Target, ribosome-recycling factor from Roseiflexus sp.: MVNDVLREAESRMKKATEALRNHLATIRTGRASPALVEHLHVEAYGATLPLNQLATITVPEPRLLVIQPFDANTVKAISKAIMNSELGITPTDDGRVIRLAIPQLTEARRKELTKLVRARVEESKIALRNIRREALEDLRDLEHEKMISEDEHRRAQEKLQELTDRFVRELDHIGATKEAEVMEI

Starting minibinder: GEMSYAARMLAVFRMFIERGADAEGLREGYEVNAEVHSDKENREMIGMSEEEARRLFAEIDALLEALEAQ

This is the structural model for those sequences.
């Protein structure tokens, strides 16, 4: 059914868009934010869970991120996850609380991060194009099987293109917003 | 994804206990987090009221007391 194809495509495009938001949220801008670490995966007691489910994350000062584990025995596992991340910051801990001091970005680092943001946006656009391509195949199959008319197929293709264009614009907006944050001193 | 912060924290403490976390490490984590959430600004950051925090930490304390008695 056309509505099912379009709904599935939209759902996948929303997921790709949210994936970009999550990736960009981990890009450091010189200010501390829980978003820098909250999705890091930590292994504890045979489970792998995101950090925000294992600890309280606070920002008591603009360049200080404090992580307070629910279980003190997870401090080392959490510190290891942070060290293995692309954050580039060595955590310190006192056996109970983990602290991340967020250094200011250099100009060279800001330029490097801008390139990374642009690359991530382009990767996400490729993902949207692939989702559209698969949906187009599904619509073609529906017409081939006589489940929809030629007119219904054409209208569905137009709706799919409009949907895709909206998400491309949203990806561009997300990228531009992050670039502005990276360039802010 | 509709669980409150307090409900999620409680569920994680129960899961840690079920999976064999020792009482001392959990008690230390409890003490640090109870102090953190005694601060209004910290509670507001995560959307937890003073009353929710009080109930949450009383319930976690009860779980830990039962574990420590074993």
């Amino acid at each position: 059914m056309v509505n099912d194809v379009l709904r599935e495509a939209e759902s996948r495009m929303k997921k790709a868009t949210e994936a970009l938001r999550n990736h960009l949220a981990t890009i450091r801008t010189g200010r501390a934010s829980p978003a820098l670490v909250e999705h890091l995966h930590v292994e504890a007691y045979g489970a792998t869970l995101p950090l925000n489910q294992l600890a309280t994350i606070t920002v008591p000062e603009p360049r200080l991120l404090v992580i307070q584990p629910f279980d003190a025995n997870t401090v080392k596992a959490i510190s290891k996850a942070i060290m293995n991340s692309e954050l580039g910051i060595t955590p310190t801990d006192d056996g109970r609380v983990i602290r991340l001091a967020i250094p200011q970005l250099t100009e060279a680092r800001r330029k490097e991060l801008t390139k990374l943001v642009r690359a991530r946006v382009e990767e996400s656009k490729i993902a949207l194009r692939n989702i559209r391509r698969e949906a187009l195949e599904d619509l073609r199959d529906l017409e081939h099987e006589k489940m929809i008319s030629e007119d219904e197929h054409r209208r569905a293709q137009e709706k799919l293109q409009e949907l895709t264009d909206r998400f491309v614009r949203e990806l561009d907006h997300i990228g531009a917003t992050k670039e502005a944050e990276v360039m802010e001193i | 994804g509709e669980m409150s912060y307090a409900a999620r924290m409680l569920a994680v403490f129960r899961m840690f206990i079920e999976r064999g976390a020792d009482a001392e490490g959990l008690r230390e984590g409890y003490e640090v987090n109870a102090e953190v959430h005694s601060d209004k600004e910290n509670r507001e950051m995560i959307g937890m009221s003073e009353e929710e925090a009080r109930r949450l930490f009383a319930e976690i304390d009860a779980l830990l007391e039962a574990l420590e008695a074993q």

None of these binders has been made or assayed; all structures and binding outcomes are computed predictions.

What does V36S do in the binder's second helix?

Prediction: The mutant ranks about the same, so the starting sequence remains the working design. Val36 rests against the target's Gln68, whereas serine hydrogen-bonds to it. Contacts also shift around target Thr56 and Thr58, with no net advantage.

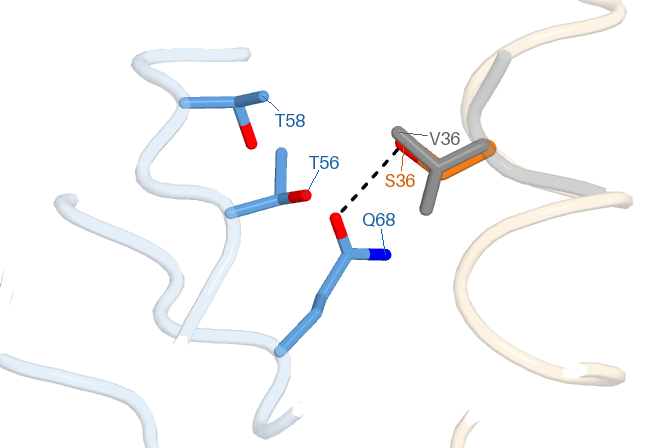
V36S beside target Thr56, Thr58 and Gln68, with the old side chain gray, the new one orange and target residues blue. Here and below, any dashes link polar atoms that lie close in one sampled model; the text goes by what most predictions agree on, which may be fewer bonds.

What happens when N33Y and V36T are combined in that helix?

Prediction: Predicted affinity is far lower, and neither edit is kept. Binder Asn33 hydrogen-bonds to target Thr56 and the backbone of Gln68 and Pro69, and also touches Phe70. The mutant cannot be placed reliably on the target. Tyrosine may be too bulky for this polar network, but its effect cannot be separated from that of V36T.

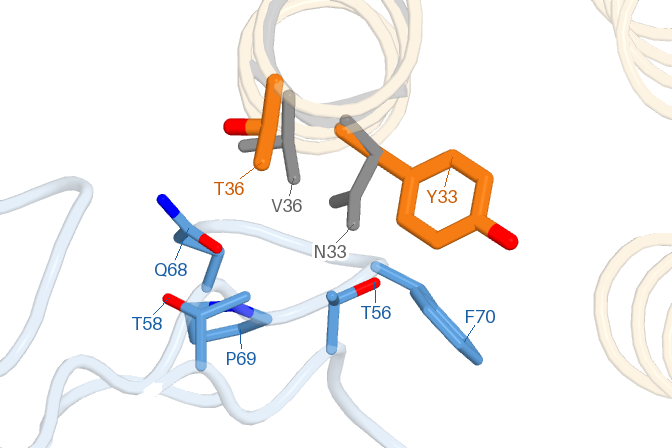
N33Y and V36T laid onto the earlier design's pose, with target Thr56, Thr58, Gln68, Pro69 and Phe70.

How does G25A, also in the second helix, fare?

Prediction: It ranks far lower, so glycine stays. The binder's Gly25 shares a backbone-to-backbone hydrogen bond with target Ala72, and with alanine no dependable binding arrangement emerges. So close an approach probably leaves little room even for a methyl group.

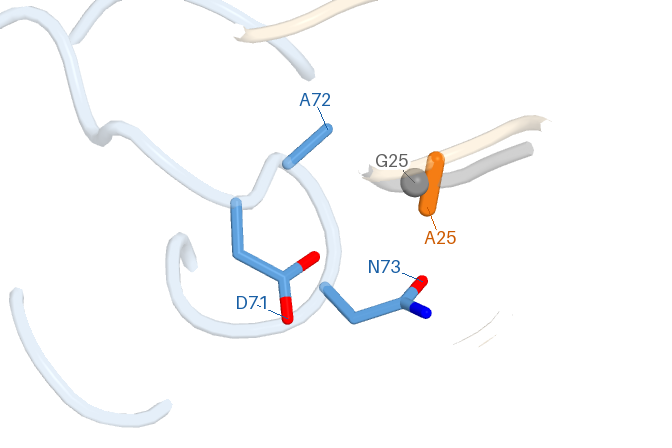
G25A near target Asp71, Ala72 and Asn73.

What about V12T in the first helix together with I46Y in the third?

Prediction: The pair ranks higher and enters the working design. Thr12 keeps valine's contact with target Phe70 and adds a hydrogen bond to the backbone of Gln53. Where Ile46 has no lasting contact, Tyr46 lies against target Thr56 and hydrogen-bonds to the backbone of Ile57. Either edit, or both, could supply the gain.

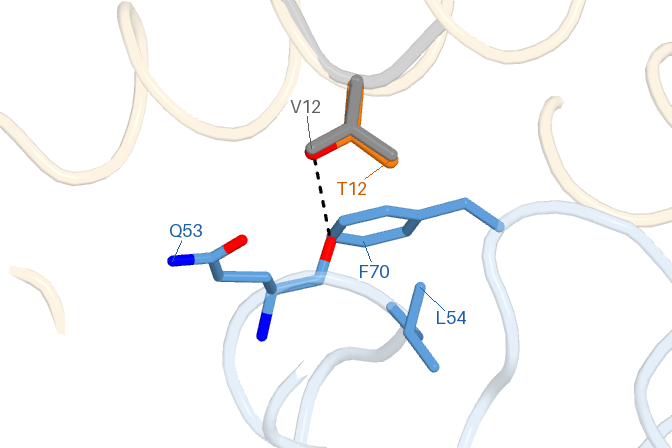
V12T with target Gln53, Leu54 and Phe70.

What follows from R19N in the first helix?

Prediction: This mutant is inferior by the score and is set aside. Binder Arg19 both leans on target Tyr45 and hydrogen-bonds to its backbone. Asparagine keeps the contact but loses the bond, plausibly because it lacks arginine's reach.

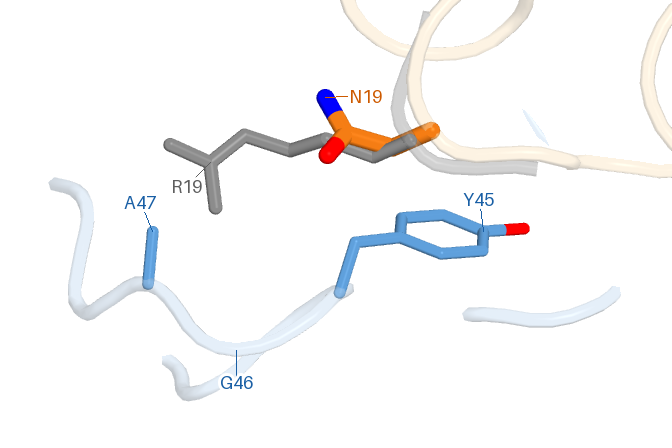
R19N beside target Tyr45, Gly46 and Ala47.

How does A21I, in the loop between the first two helices, compare?

Prediction: Predicted affinity is much lower, and alanine is retained. Binder Ala21 sits against target Tyr45, while the isoleucine mutant has no trustworthy placement. A larger, branched side chain may crowd the loop against that ring.

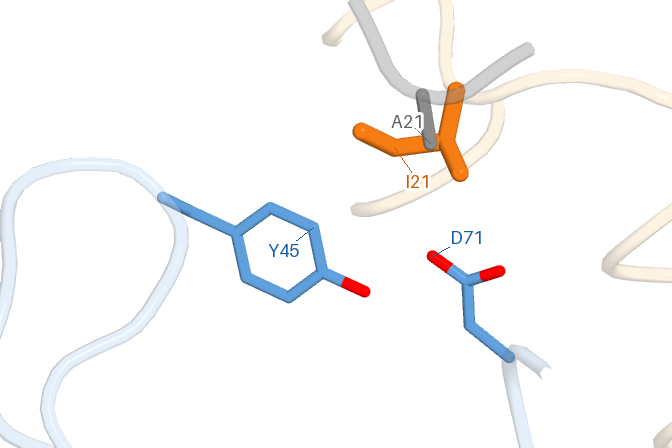
A21I with target Tyr45 and Asp71.

What is the effect of L26E in the second helix?

Prediction: It ranks far below the working design and is dropped. Binder Leu26 touches target Asp71, so glutamate would put one negative charge beside another. Repulsion is a reasonable inference, although the mutant's position on the target is too uncertain to show it.

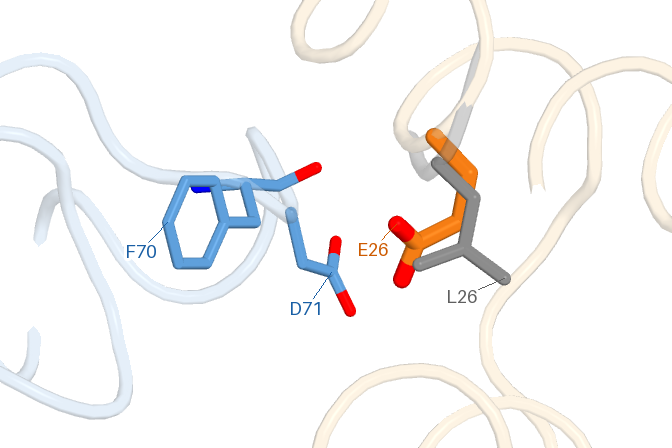
L26E near target Phe70 and Asp71.

How do M9I in the first helix and N33Y in the second perform together?

Prediction: They are far inferior by the score, and both are discarded. Binder Met9 and Asn33 each contact target Phe70, and the mutant yields no reliable complex. Both mutants containing N33Y fall steeply, which casts suspicion on losing asparagine's hydrogen bonds, but neither isolates that edit.

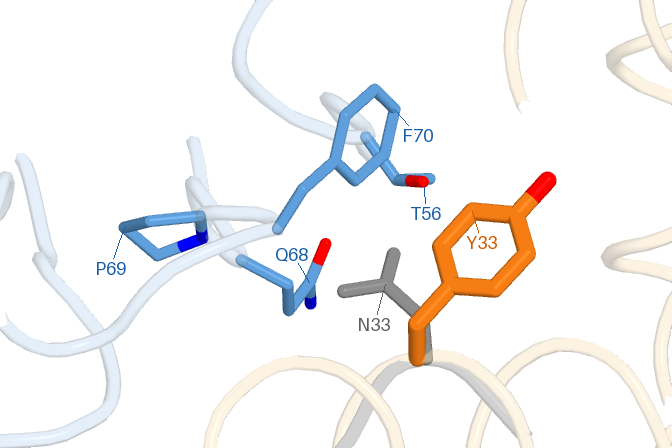
N33Y superimposed on the earlier design's pose, with target Thr56, Gln68, Pro69 and Phe70.

Where does Y46L, in the third helix, rank?

Prediction: It ranks higher and becomes the working design, with Thr12 retained. Leucine gives up tyrosine's hydrogen bond to the backbone of target Ile57 but nestles against both Thr56 and Thr58. Binder Met45 also gains contact with Thr58. A nonpolar fit over these threonines, each bearing a methyl group, seems to outweigh the lost bond.

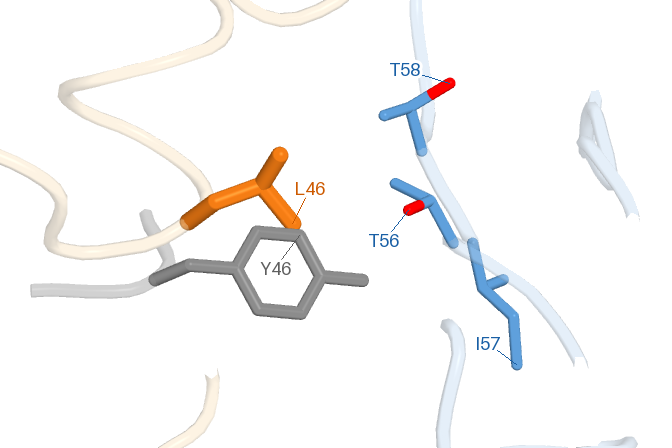
Y46L beside target Thr56, Ile57 and Thr58.

What does V32Y change in the second helix?

Prediction: Predicted affinity is lower, so valine stays. Tyrosine keeps valine's contacts with target Gln68, Arg96 and Val97 and even adds a hydrogen bond to Arg96. The contacts do not explain the decline.

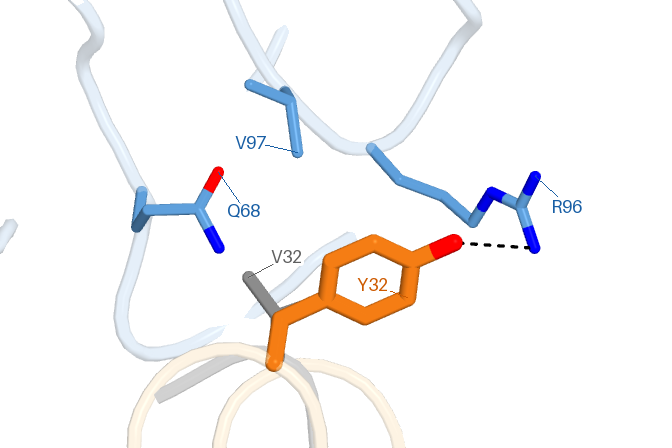
V32Y with target Gln68, Arg96 and Val97.

How does the third helix respond to L46T?

Prediction: The mutant ranks lower, and leucine is kept. Leu46 spans target Thr56 and Thr58, whereas threonine only grazes Thr56, suggesting that it is too short to cover this strand. Binder Glu28 also loses its contact and salt bridge with target Arg96.

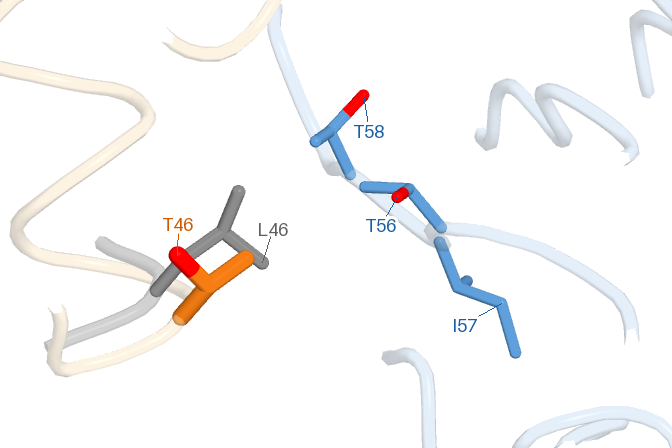
L46T near target Thr56, Ile57 and Thr58.

What does L26E do now that the binder carries Leu46?

Prediction: Predicted affinity is again far lower, and Leu26 remains. Leucine's contact with target Asp71 gives way to a complex that cannot be modelled with confidence. The repeat fits a local charge conflict that the change at binder position 46 does not relieve.

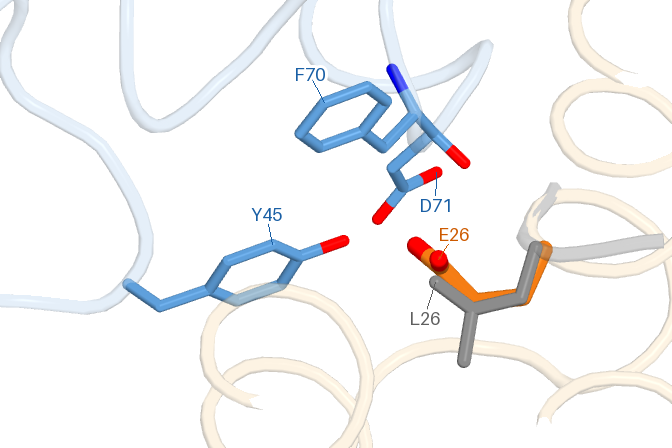
L26E laid onto the earlier design's pose, with target Tyr45, Phe70 and Asp71.

What comes of D22P, in the loop before the second helix?

Prediction: It is superior by the score and joins the working design. Asp22 hydrogen-bonds to target Asn73, while proline instead settles against Tyr45. Binder Arg8 gains a hydrogen bond to the backbone of target Asn52, and binder Phe16 reaches target Ala44. Proline's ring often pairs well with aromatics, and it may also steady the loop.

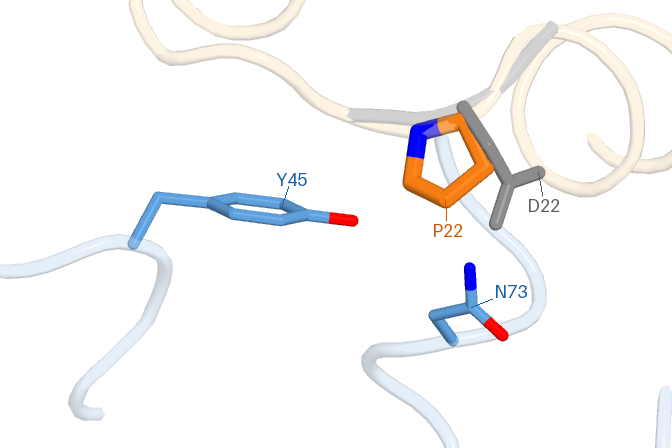
D22P with target Tyr45 and Asn73.

How do R8K and R19N act together in the first helix?

Prediction: The mutant ranks far lower, so both arginines stay. Lys8 has no persistent contact in place of the bond to target Asn52, and Asn19 touches target Tyr45 without bonding to its backbone. Packing of binder Tyr5 against target Thr56 and of binder Phe16 against target Ala44 also disappears. R19N alone is harmful in an earlier design, but each edit's share here is unknown.

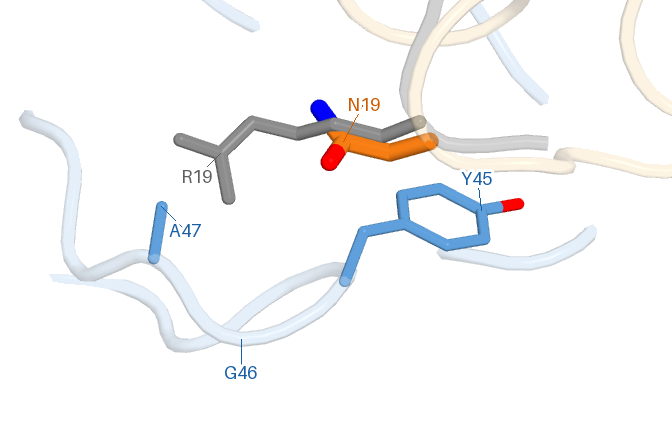
R19N near target Tyr45, Gly46 and Ala47.

What is the result of G25N in the second helix?

Prediction: Predicted affinity is much lower, and the edit is rejected. Glycine's backbone bond to target Ala72 is lost, and asparagine merely brushes target Phe70 through Asn73. Several first-helix contacts vanish too. As with alanine, a side chain here probably obstructs the close approach of the backbones.

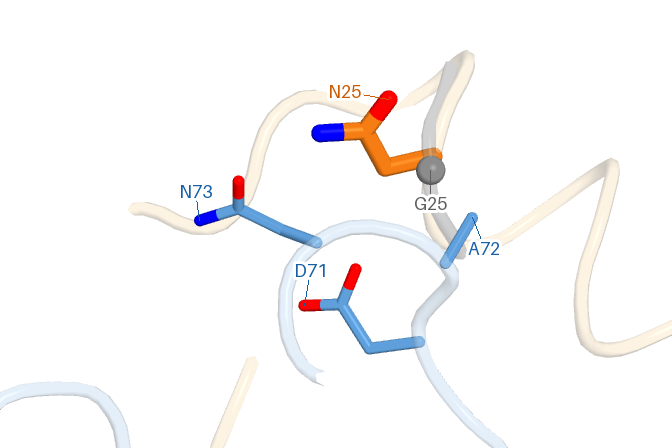
G25N beside target Asp71, Ala72 and Asn73.

How does R8Q, in the first helix, compare?

Prediction: It ranks about level with the working design, which keeps Arg8. Glutamine trades the backbone bond to target Asn52 for contact with Gln53, and binder Tyr5 loses its packing against target Thr56. The Asn52 bond therefore appears replaceable.

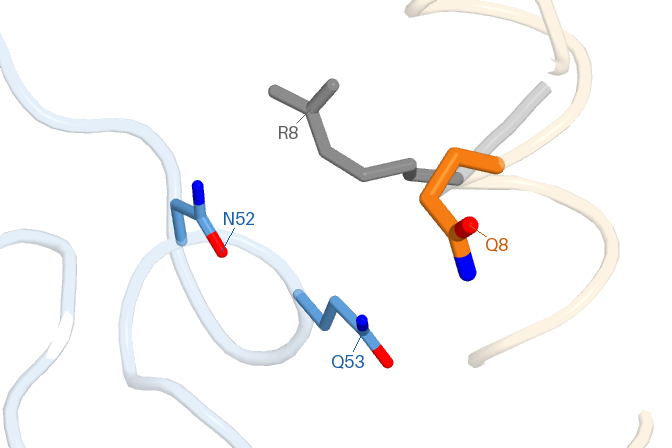
R8Q with target Asn52 and Gln53.

What happens with R19Y in the same helix?

Prediction: It is far inferior by the score and is not carried forward. Tyrosine still meets target Tyr45 but, like asparagine, lacks arginine's bond to its backbone. The binder also loses its links to target Asn52 and Ala44. Contact alone seems insufficient here, and the rigid ring may disturb how the helix sits.

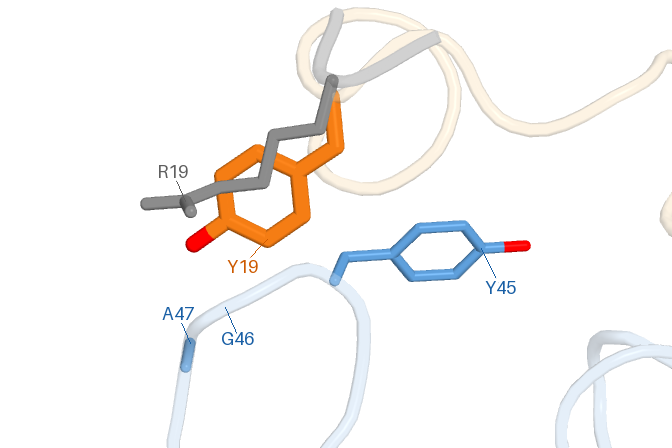
R19Y beside target Tyr45, Gly46 and Ala47.

What does Y5F do near the start of the first helix?

Prediction: Predicted affinity is essentially unchanged, and Tyr5 stays. Phenylalanine loses the hydrogen bond to target Thr56 but still lies against it and also reaches Phe70. Binder His37 gains a bond to target Thr56, while contacts with target Asn52, Val59 and Val97 lapse. These changes may roughly cancel.

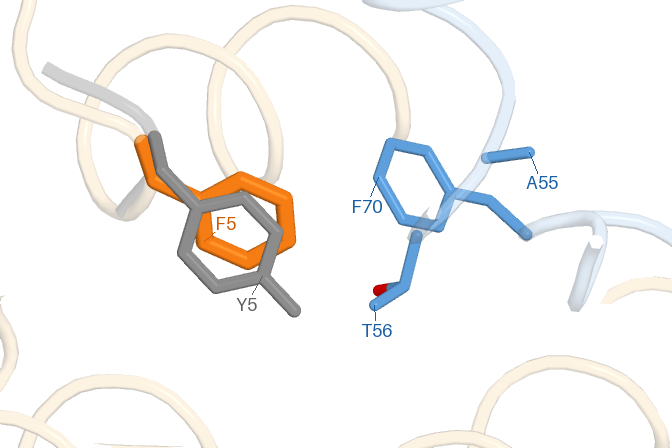
Y5F with target Ala55, Thr56 and Phe70.

The best design overall carries V12T, D22P and I46L (by way of tyrosine). It ranks far higher than the start, and its interface is predicted with confidence.

Final sequence: GEMSYAARMLATFRMFIERGAPAEGLREGYEVNAEVHSDKENREMLGMSEEEARRLFAEIDALLEALEAQ

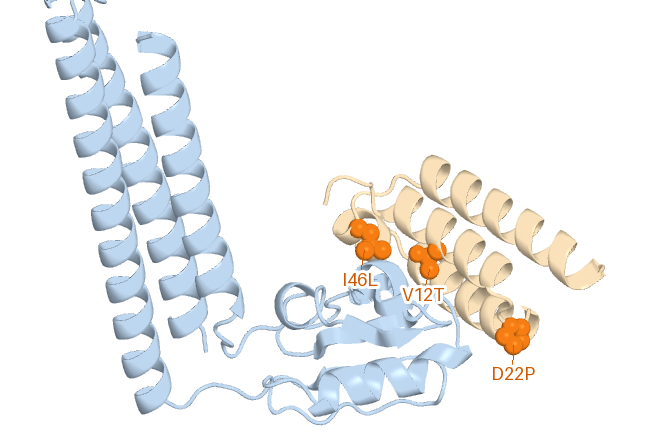
The whole final complex, with the target pale blue, the binder pale orange and side chains that differ from the start as orange spheres.

For this target, the predictions favor a binder that surrounds target Phe70 with Met9, Thr12 and Phe13, while Asn33 hydrogen-bonds to the neighboring strands. Around target Tyr45, they favor aromatic Phe16, small Ala21, proline at position 22 and Arg19 as a long hydrogen-bond donor. Binder position 25 does best as glycine against target Ala72, position 26 as leucine beside target Asp71, and position 46 as leucine across target Thr56 and Thr58. Binder positions 5, 8 and 36 tolerate the single edits tried.

The predictions argue against a side chain at binder position 25, extra bulk at 21 or 32, negative charge at 26, a short polar residue at 46 and replacing Arg19. Tyrosine at 33 is probably also worth avoiding, although it is assessed only alongside other edits.